User: The target is a DNA-binding helix-turn-helix protein from Corynebacterium.

Target sequence: MDEQGIIPTLSLQQRMRIAREHLGLTQAKMARQIGISRATYASTEQGVRQPRPEELATLAAVTGISQHWLETGEMEKGEQ

Starting antibody Fv, numbered sequentially along each chain: VH: EVTLKESGPALVKPTQTLTLTCTFSGFKGSVKDIIAGWIRQPPGKALEWLANIFSTDTKYYNPSLKNRLTISKDTSKNQVVLTMTNMDPVDTATYYCARYRRLAFDVWGQGTMVTVSS VL: DIQMTQSPSSLSASVGDRVTITCLASEDIDIFLAWYQQKPGKAPKLLIYAASSLQSGVPSRFSGSGSGTDYTLTISSLQPEDFATYYCQQNLEYPSTFGGGTKVEIK

Advisor: Every structure and binding effect described here is a computational prediction, not a measurement.

User: What's the likely effect of heavy Tyr100 to Phe, heavy Arg101 to Tyr and light Asn91 to Leu?

Advisor: Likely a loss in binding. Without its hydroxyl, heavy Phe100 cannot hydrogen-bond to target Gln33. Heavy Tyr101 rests on target Ala61 and Gly64, and light Leu91 keeps the backbone bond to target Gln33. The missing hydroxyl is a plausible cause, though not isolated. The start remains the current lead.

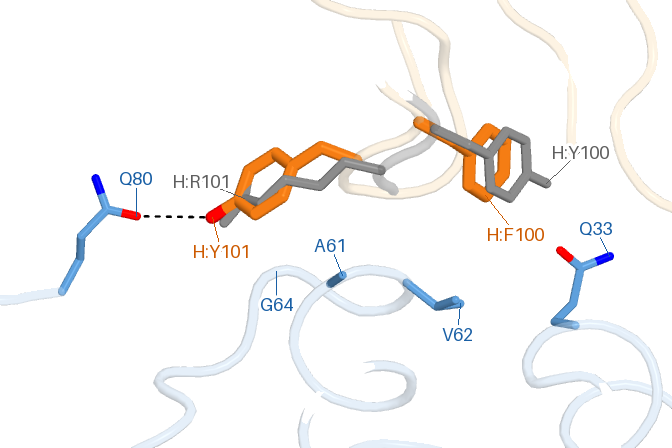
Heavy Tyr100 to Phe and Arg101 to Tyr, old side chains gray and new orange, with target Gln33, Ala61, Val62 and Gly64 in blue. Throughout, dashed lines are the polar contacts of just the one model drawn; only those that persist from model to model count as bonds in the text.

User: What is the expected outcome of heavy Tyr100 to His?

Advisor: Probably diminished binding. The hydrogen bond to target Gln33 disappears, and light Phe32 also loses touch with that residue. Histidine is polar but presumably too short to reach.

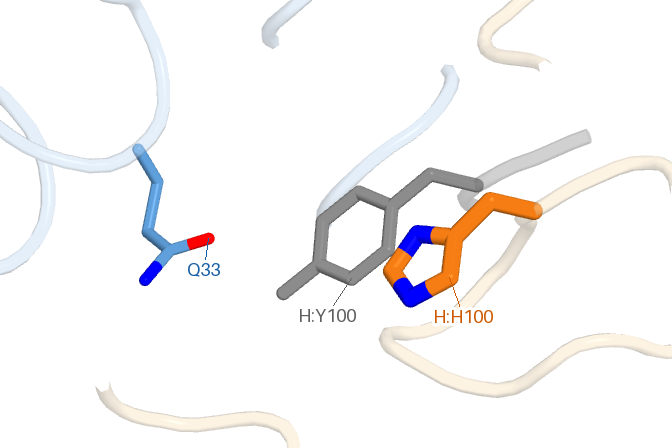
Heavy Tyr100 to His, with target Gln33.

User: Do heavy Thr56 to Tyr and Arg101 to Tyr reduce predicted affinity?

Advisor: No, they raise predicted affinity, making this the current lead. Heavy Thr56 touches only target Glu55, whereas Tyr56 also lies against target Gly35, Ile36 and Glu54 and hydrogen-bonds to the backbone of Ile34 and Gly35. Heavy Tyr101, like the arginine, contacts target Ala61. Neither edit can be credited alone.

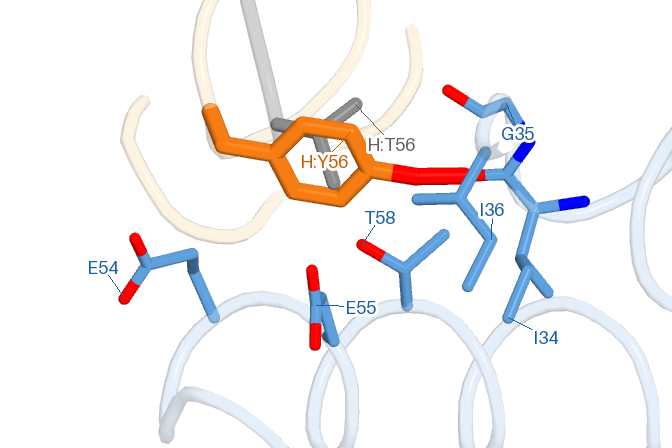
Heavy Thr56 to Tyr, with target Ile34, Gly35, Ile36, Glu54 and Glu55.

User: Is the design with heavy Tyr56 to Asn, light Phe32 to Arg and light Asn91 to Val expected to bind less well than the current lead?

Advisor: Yes, its predicted binding is far weaker. No reliable bound arrangement emerges, so the new contacts are unknown. In the current lead, light Phe32 covers target Leu25, Lys29 and Gln33, and arginine may sit poorly beside a leucine and a positive lysine.

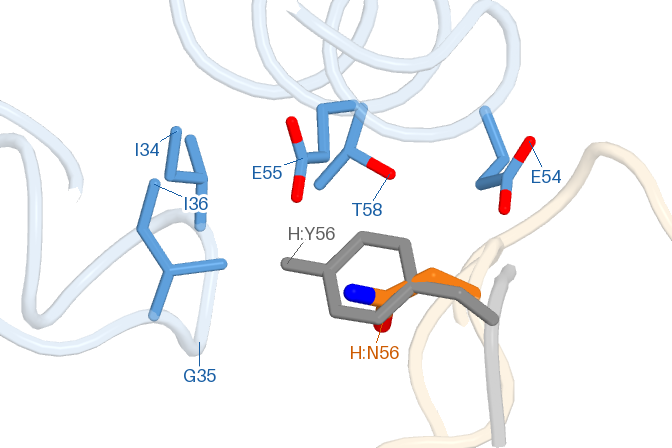
Heavy Tyr56 to Asn, overlaid on the earlier design's pose, with target Ile34, Gly35, Glu54 and Glu55.

User: Would heavy Leu103 to Phe and light Glu93 to Asp hurt the binder's modelled grip?

Advisor: Yes, they are predicted to weaken it. Heavy Phe103 extends beyond target Gln33 to Leu23, Val62 and Thr63, and light Asp93 forms salt bridges with target Lys29 as well as Arg32. However, light Asp30 and Phe32 lose target Lys29, and light Ile31 loses target Leu25. Those losses may outweigh the additions.

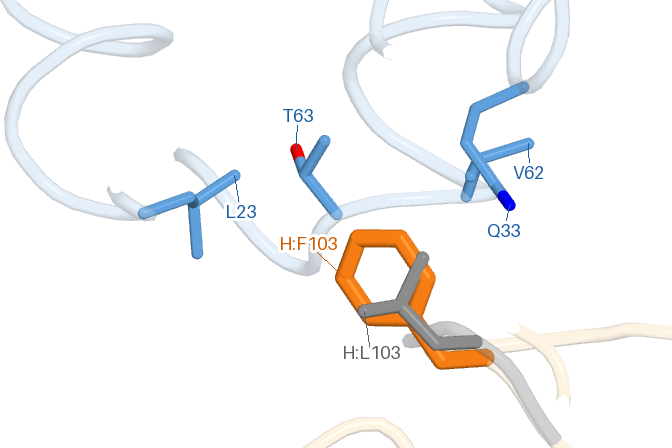
Heavy Leu103 to Phe, with target Leu23, Gln33, Val62 and Thr63.

User: What consequence do heavy Tyr56 to Ser and Tyr101 to Gly have?

Advisor: Predicted binding is about unchanged, and the current lead stays. Heavy Ser56 keeps a hydrogen bond to the target Gly35 backbone but gives up the ring's packing, while heavy Gly101 only grazes target Ala61. New packing by heavy Ser55 and Tyr100 may compensate.

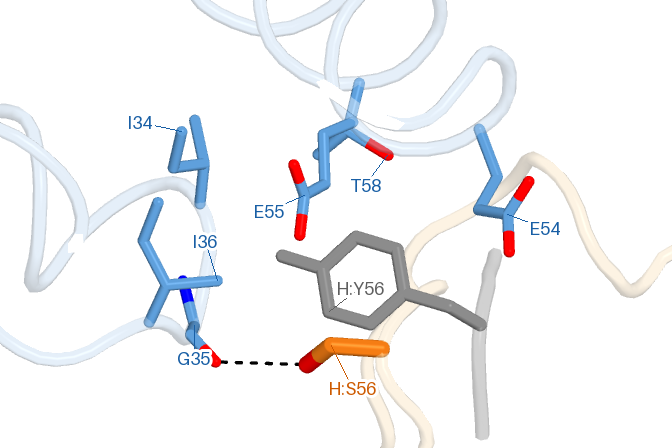
Heavy Tyr56 to Ser, with target Ile34, Gly35, Glu54 and Glu55.

User: What's the likely effect of heavy Ser55 to Pro?

Advisor: Likely a gain in binding, so this becomes the current lead. Serine's hydrogen bonds to target Thr58 and the Glu54 backbone give way to packing against target Glu54, Ala57 and Thr58. Proline's nonpolar ring may fit this helix face better, or stiffen the binder's loop.

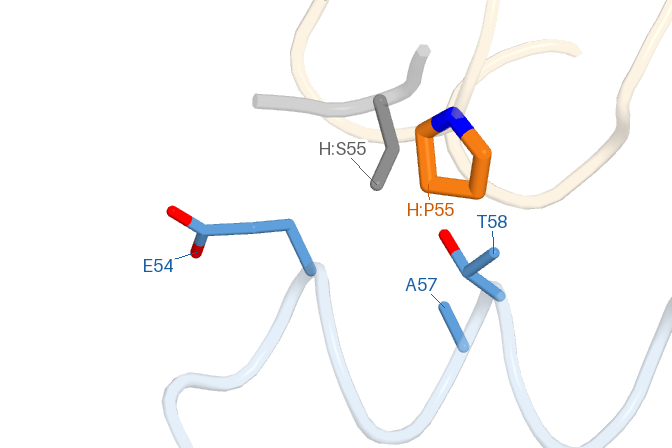
Heavy Ser55 to Pro, with target Glu54, Ala57 and Thr58.

User: What should I expect from heavy Tyr100 to Leu, heavy Tyr101 to Thr and light Ile31 to Val?

Advisor: Probably greatly diminished binding. Heavy Leu100 cannot hydrogen-bond to target Gln33, heavy Thr101 merely brushes target Ala61 and Gly64 where tyrosine packs, and light Val31 falls short of target Leu25. All three side chains shrink, and their separate costs are unclear.

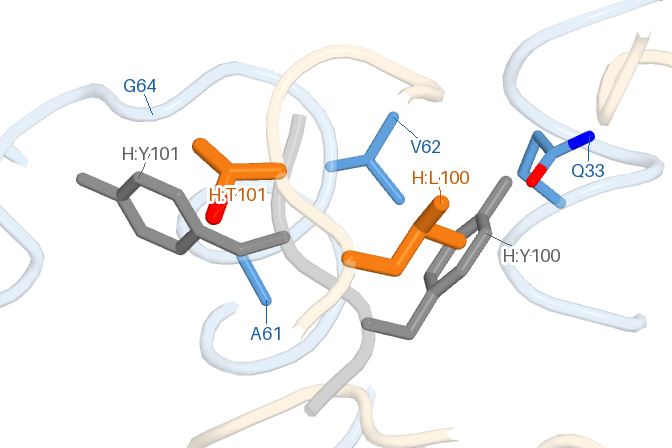
Heavy Tyr100 to Leu and Tyr101 to Thr, with target Gln33, Ala61, Val62 and Gly64.

User: Do heavy Tyr101 to Ser and light Phe32 to Ala reduce computed affinity?

Advisor: Yes, predicted affinity falls sharply. Heavy Ser101 trades tyrosine's contacts for a hydrogen bond to the target Ala61 backbone. Light Ala32 loses all the ring's packing on target Leu25, Lys29 and Gln33. Since an earlier design tolerates glycine at heavy 101, the light edit is the likelier cause.

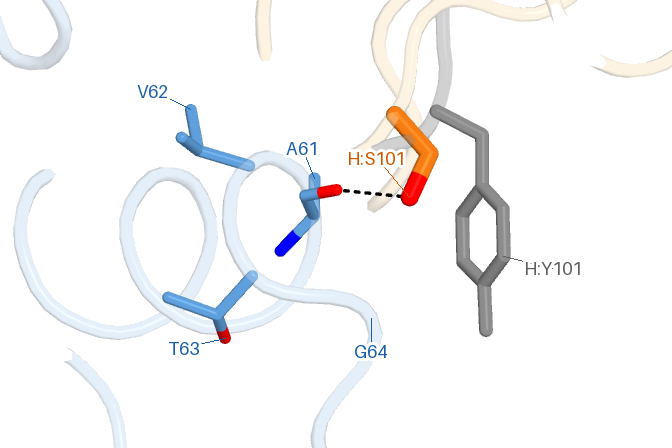
Heavy Tyr101 to Ser, with target Ala61, Val62, Thr63 and Gly64.

User: Is the design with heavy Pro55 to Thr and Tyr100 to Leu expected to bind less well?

Advisor: Yes, it is predicted to bind much less well. The edits remove the proline ring and the hydroxyl that bonds to target Gln33, but the modelled complex is too uncertain to show what replaces their contacts.

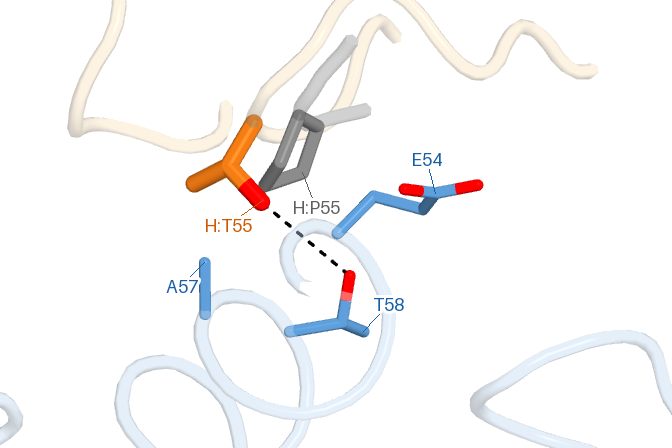
Heavy Pro55 to Thr, with target Glu54, Ala57 and Thr58.

User: Would heavy Tyr56 to Thr loosen the modelled grip?

Advisor: No, binding is expected to hold steady, and the current lead stays. Tyrosine here touches target Pro53 and Glu54, while threonine touches Glu54 and Glu55. A large ring seems unnecessary in this setting.

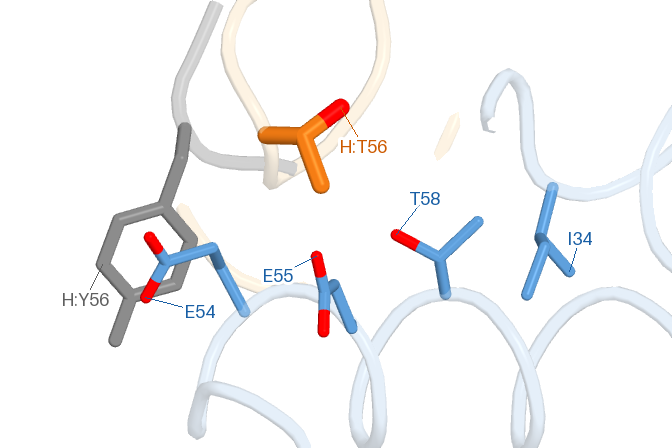
Heavy Tyr56 to Thr, the old binder overlaid on the new pose, with target Ile34, Glu54 and Glu55.

User: What follows from heavy Phe54 to Val, heavy Arg102 to Phe and light Phe32 to His?

Advisor: Predicted binding becomes far weaker. In the current lead, heavy Phe54 meets target Thr58, heavy Arg102 lies along target Thr63 and Gly64 with a backbone bond to Ala61, and light Phe32 covers the patch around target Lys29. The variant cannot be placed reliably, so contacts cannot identify the cause.

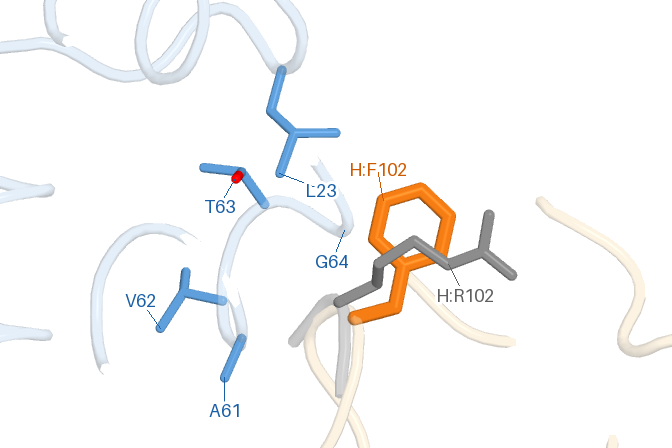
Heavy Arg102 to Phe, with target Leu23, Ala61, Thr63 and Gly64.

User: What's the likely effect of heavy Asp33 to Arg?

Advisor: Likely no real change, so the edit is not kept. Both residues touch target Ala57 and Gln67. Arginine adds a salt bridge to target Glu71, but light Glu93 loses its bridge to target Arg32, perhaps cancelling the benefit.

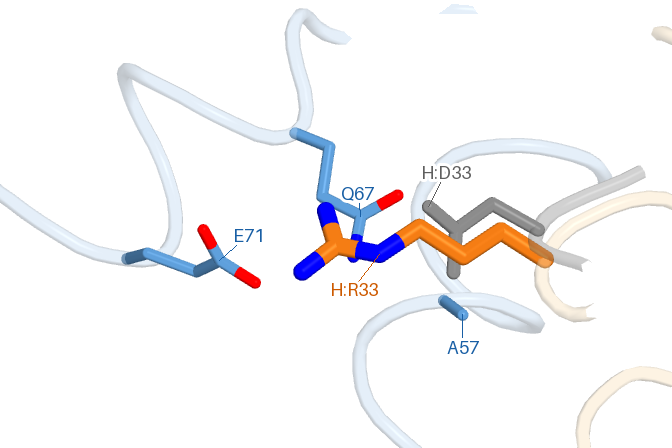
Heavy Asp33 to Arg, with target Ala57, Gln67 and Glu71.

User: What is the expected outcome of heavy Pro55 to Thr alone?

Advisor: Probably diminished binding. Threonine still touches target Ala57 and Thr58 and restores serine's hydrogen bonds, while heavy Tyr56 loses target Pro53. Both hydroxyl residues trail proline, suggesting that shape or rigidity matters more here than hydrogen bonding.

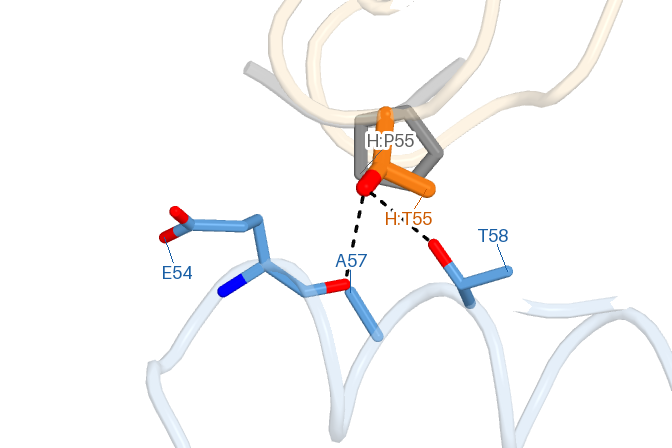
Heavy Pro55 to Thr, with target Glu54, Ala57 and Thr58.

User: Do heavy Phe54 to Leu, Tyr56 to Thr and Thr58 to Lys reduce computed affinity?

Advisor: No, they raise predicted affinity, and this becomes the current lead. Heavy Leu54 keeps target Thr58 and adds Ile34. Heavy Lys58 reaches target Gly35 and hydrogen-bonds to its backbone, where the shorter threonine makes no lasting contact. Heavy Thr56 swaps target Pro53 for Glu55. That edit is neutral alone, so the gain probably involves one or both of the others.

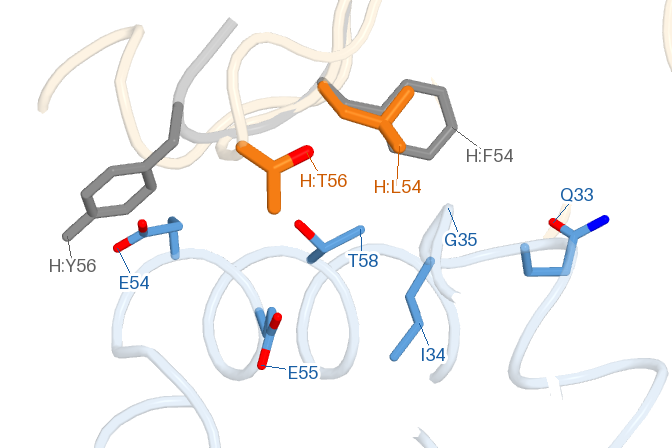
Heavy Phe54 to Leu and Tyr56 to Thr, the old binder overlaid on the new pose, with target Ile34, Glu54, Glu55 and Thr58.

User: Which design is best overall?

Advisor: That last one, which is predicted to bind far better than the start, with a confidently modelled interface. It carries heavy Phe54 to Leu, Ser55 to Pro, Thr58 to Lys and Arg101 to Tyr, with heavy 56 back at threonine.

Final sequence: VH: EVTLKESGPALVKPTQTLTLTCTFSGFKGSVKDIIAGWIRQPPGKALEWLANILPTDKKYYNPSLKNRLTISKDTSKNQVVLTMTNMDPVDTATYYCARYYRLAFDVWGQGTMVTVSS VL: DIQMTQSPSSLSASVGDRVTITCLASEDIDIFLAWYQQKPGKAPKLLIYAASSLQSGVPSRFSGSGSGTDYTLTISSLQPEDFATYYCQQNLEYPSTFGGGTKVEIK

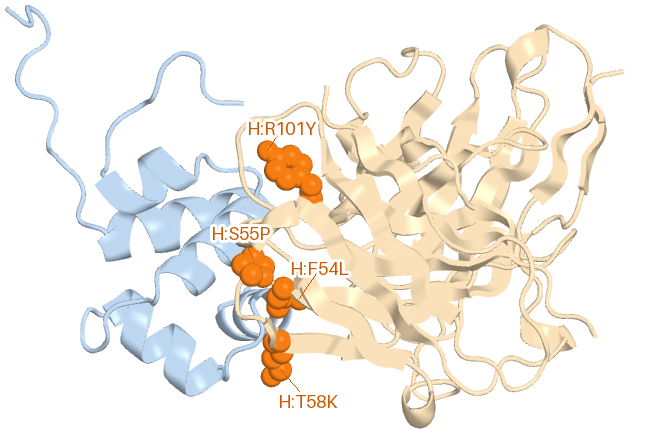
The whole final complex, target pale blue and binder pale orange, with side chains that differ from the start as orange spheres.

User: What does this target want from a binder?

Advisor: The predictions most clearly favor heavy Tyr100, whose hydroxyl reaches target Gln33, and heavy Pro55 against the target helix at Glu54, Ala57 and Thr58. Combined edits also support light Phe32 over target Leu25 and Lys29, nonpolar heavy Leu54 beside target Ile34, long heavy Lys58 at target Gly35, and heavy Tyr101 and Arg102 along target Ala61 and Gly64. Acidic light Asp30 and Glu93 pair with target Lys29 and Arg32. Heavy 33, 56 and 101 allow some variety.

The predictions disfavor replacing heavy Tyr100 or putting a small hydroxyl residue at heavy 55. Less certainly, since other edits accompany them, they also disfavor replacing light Phe32 or enlarging heavy Leu103.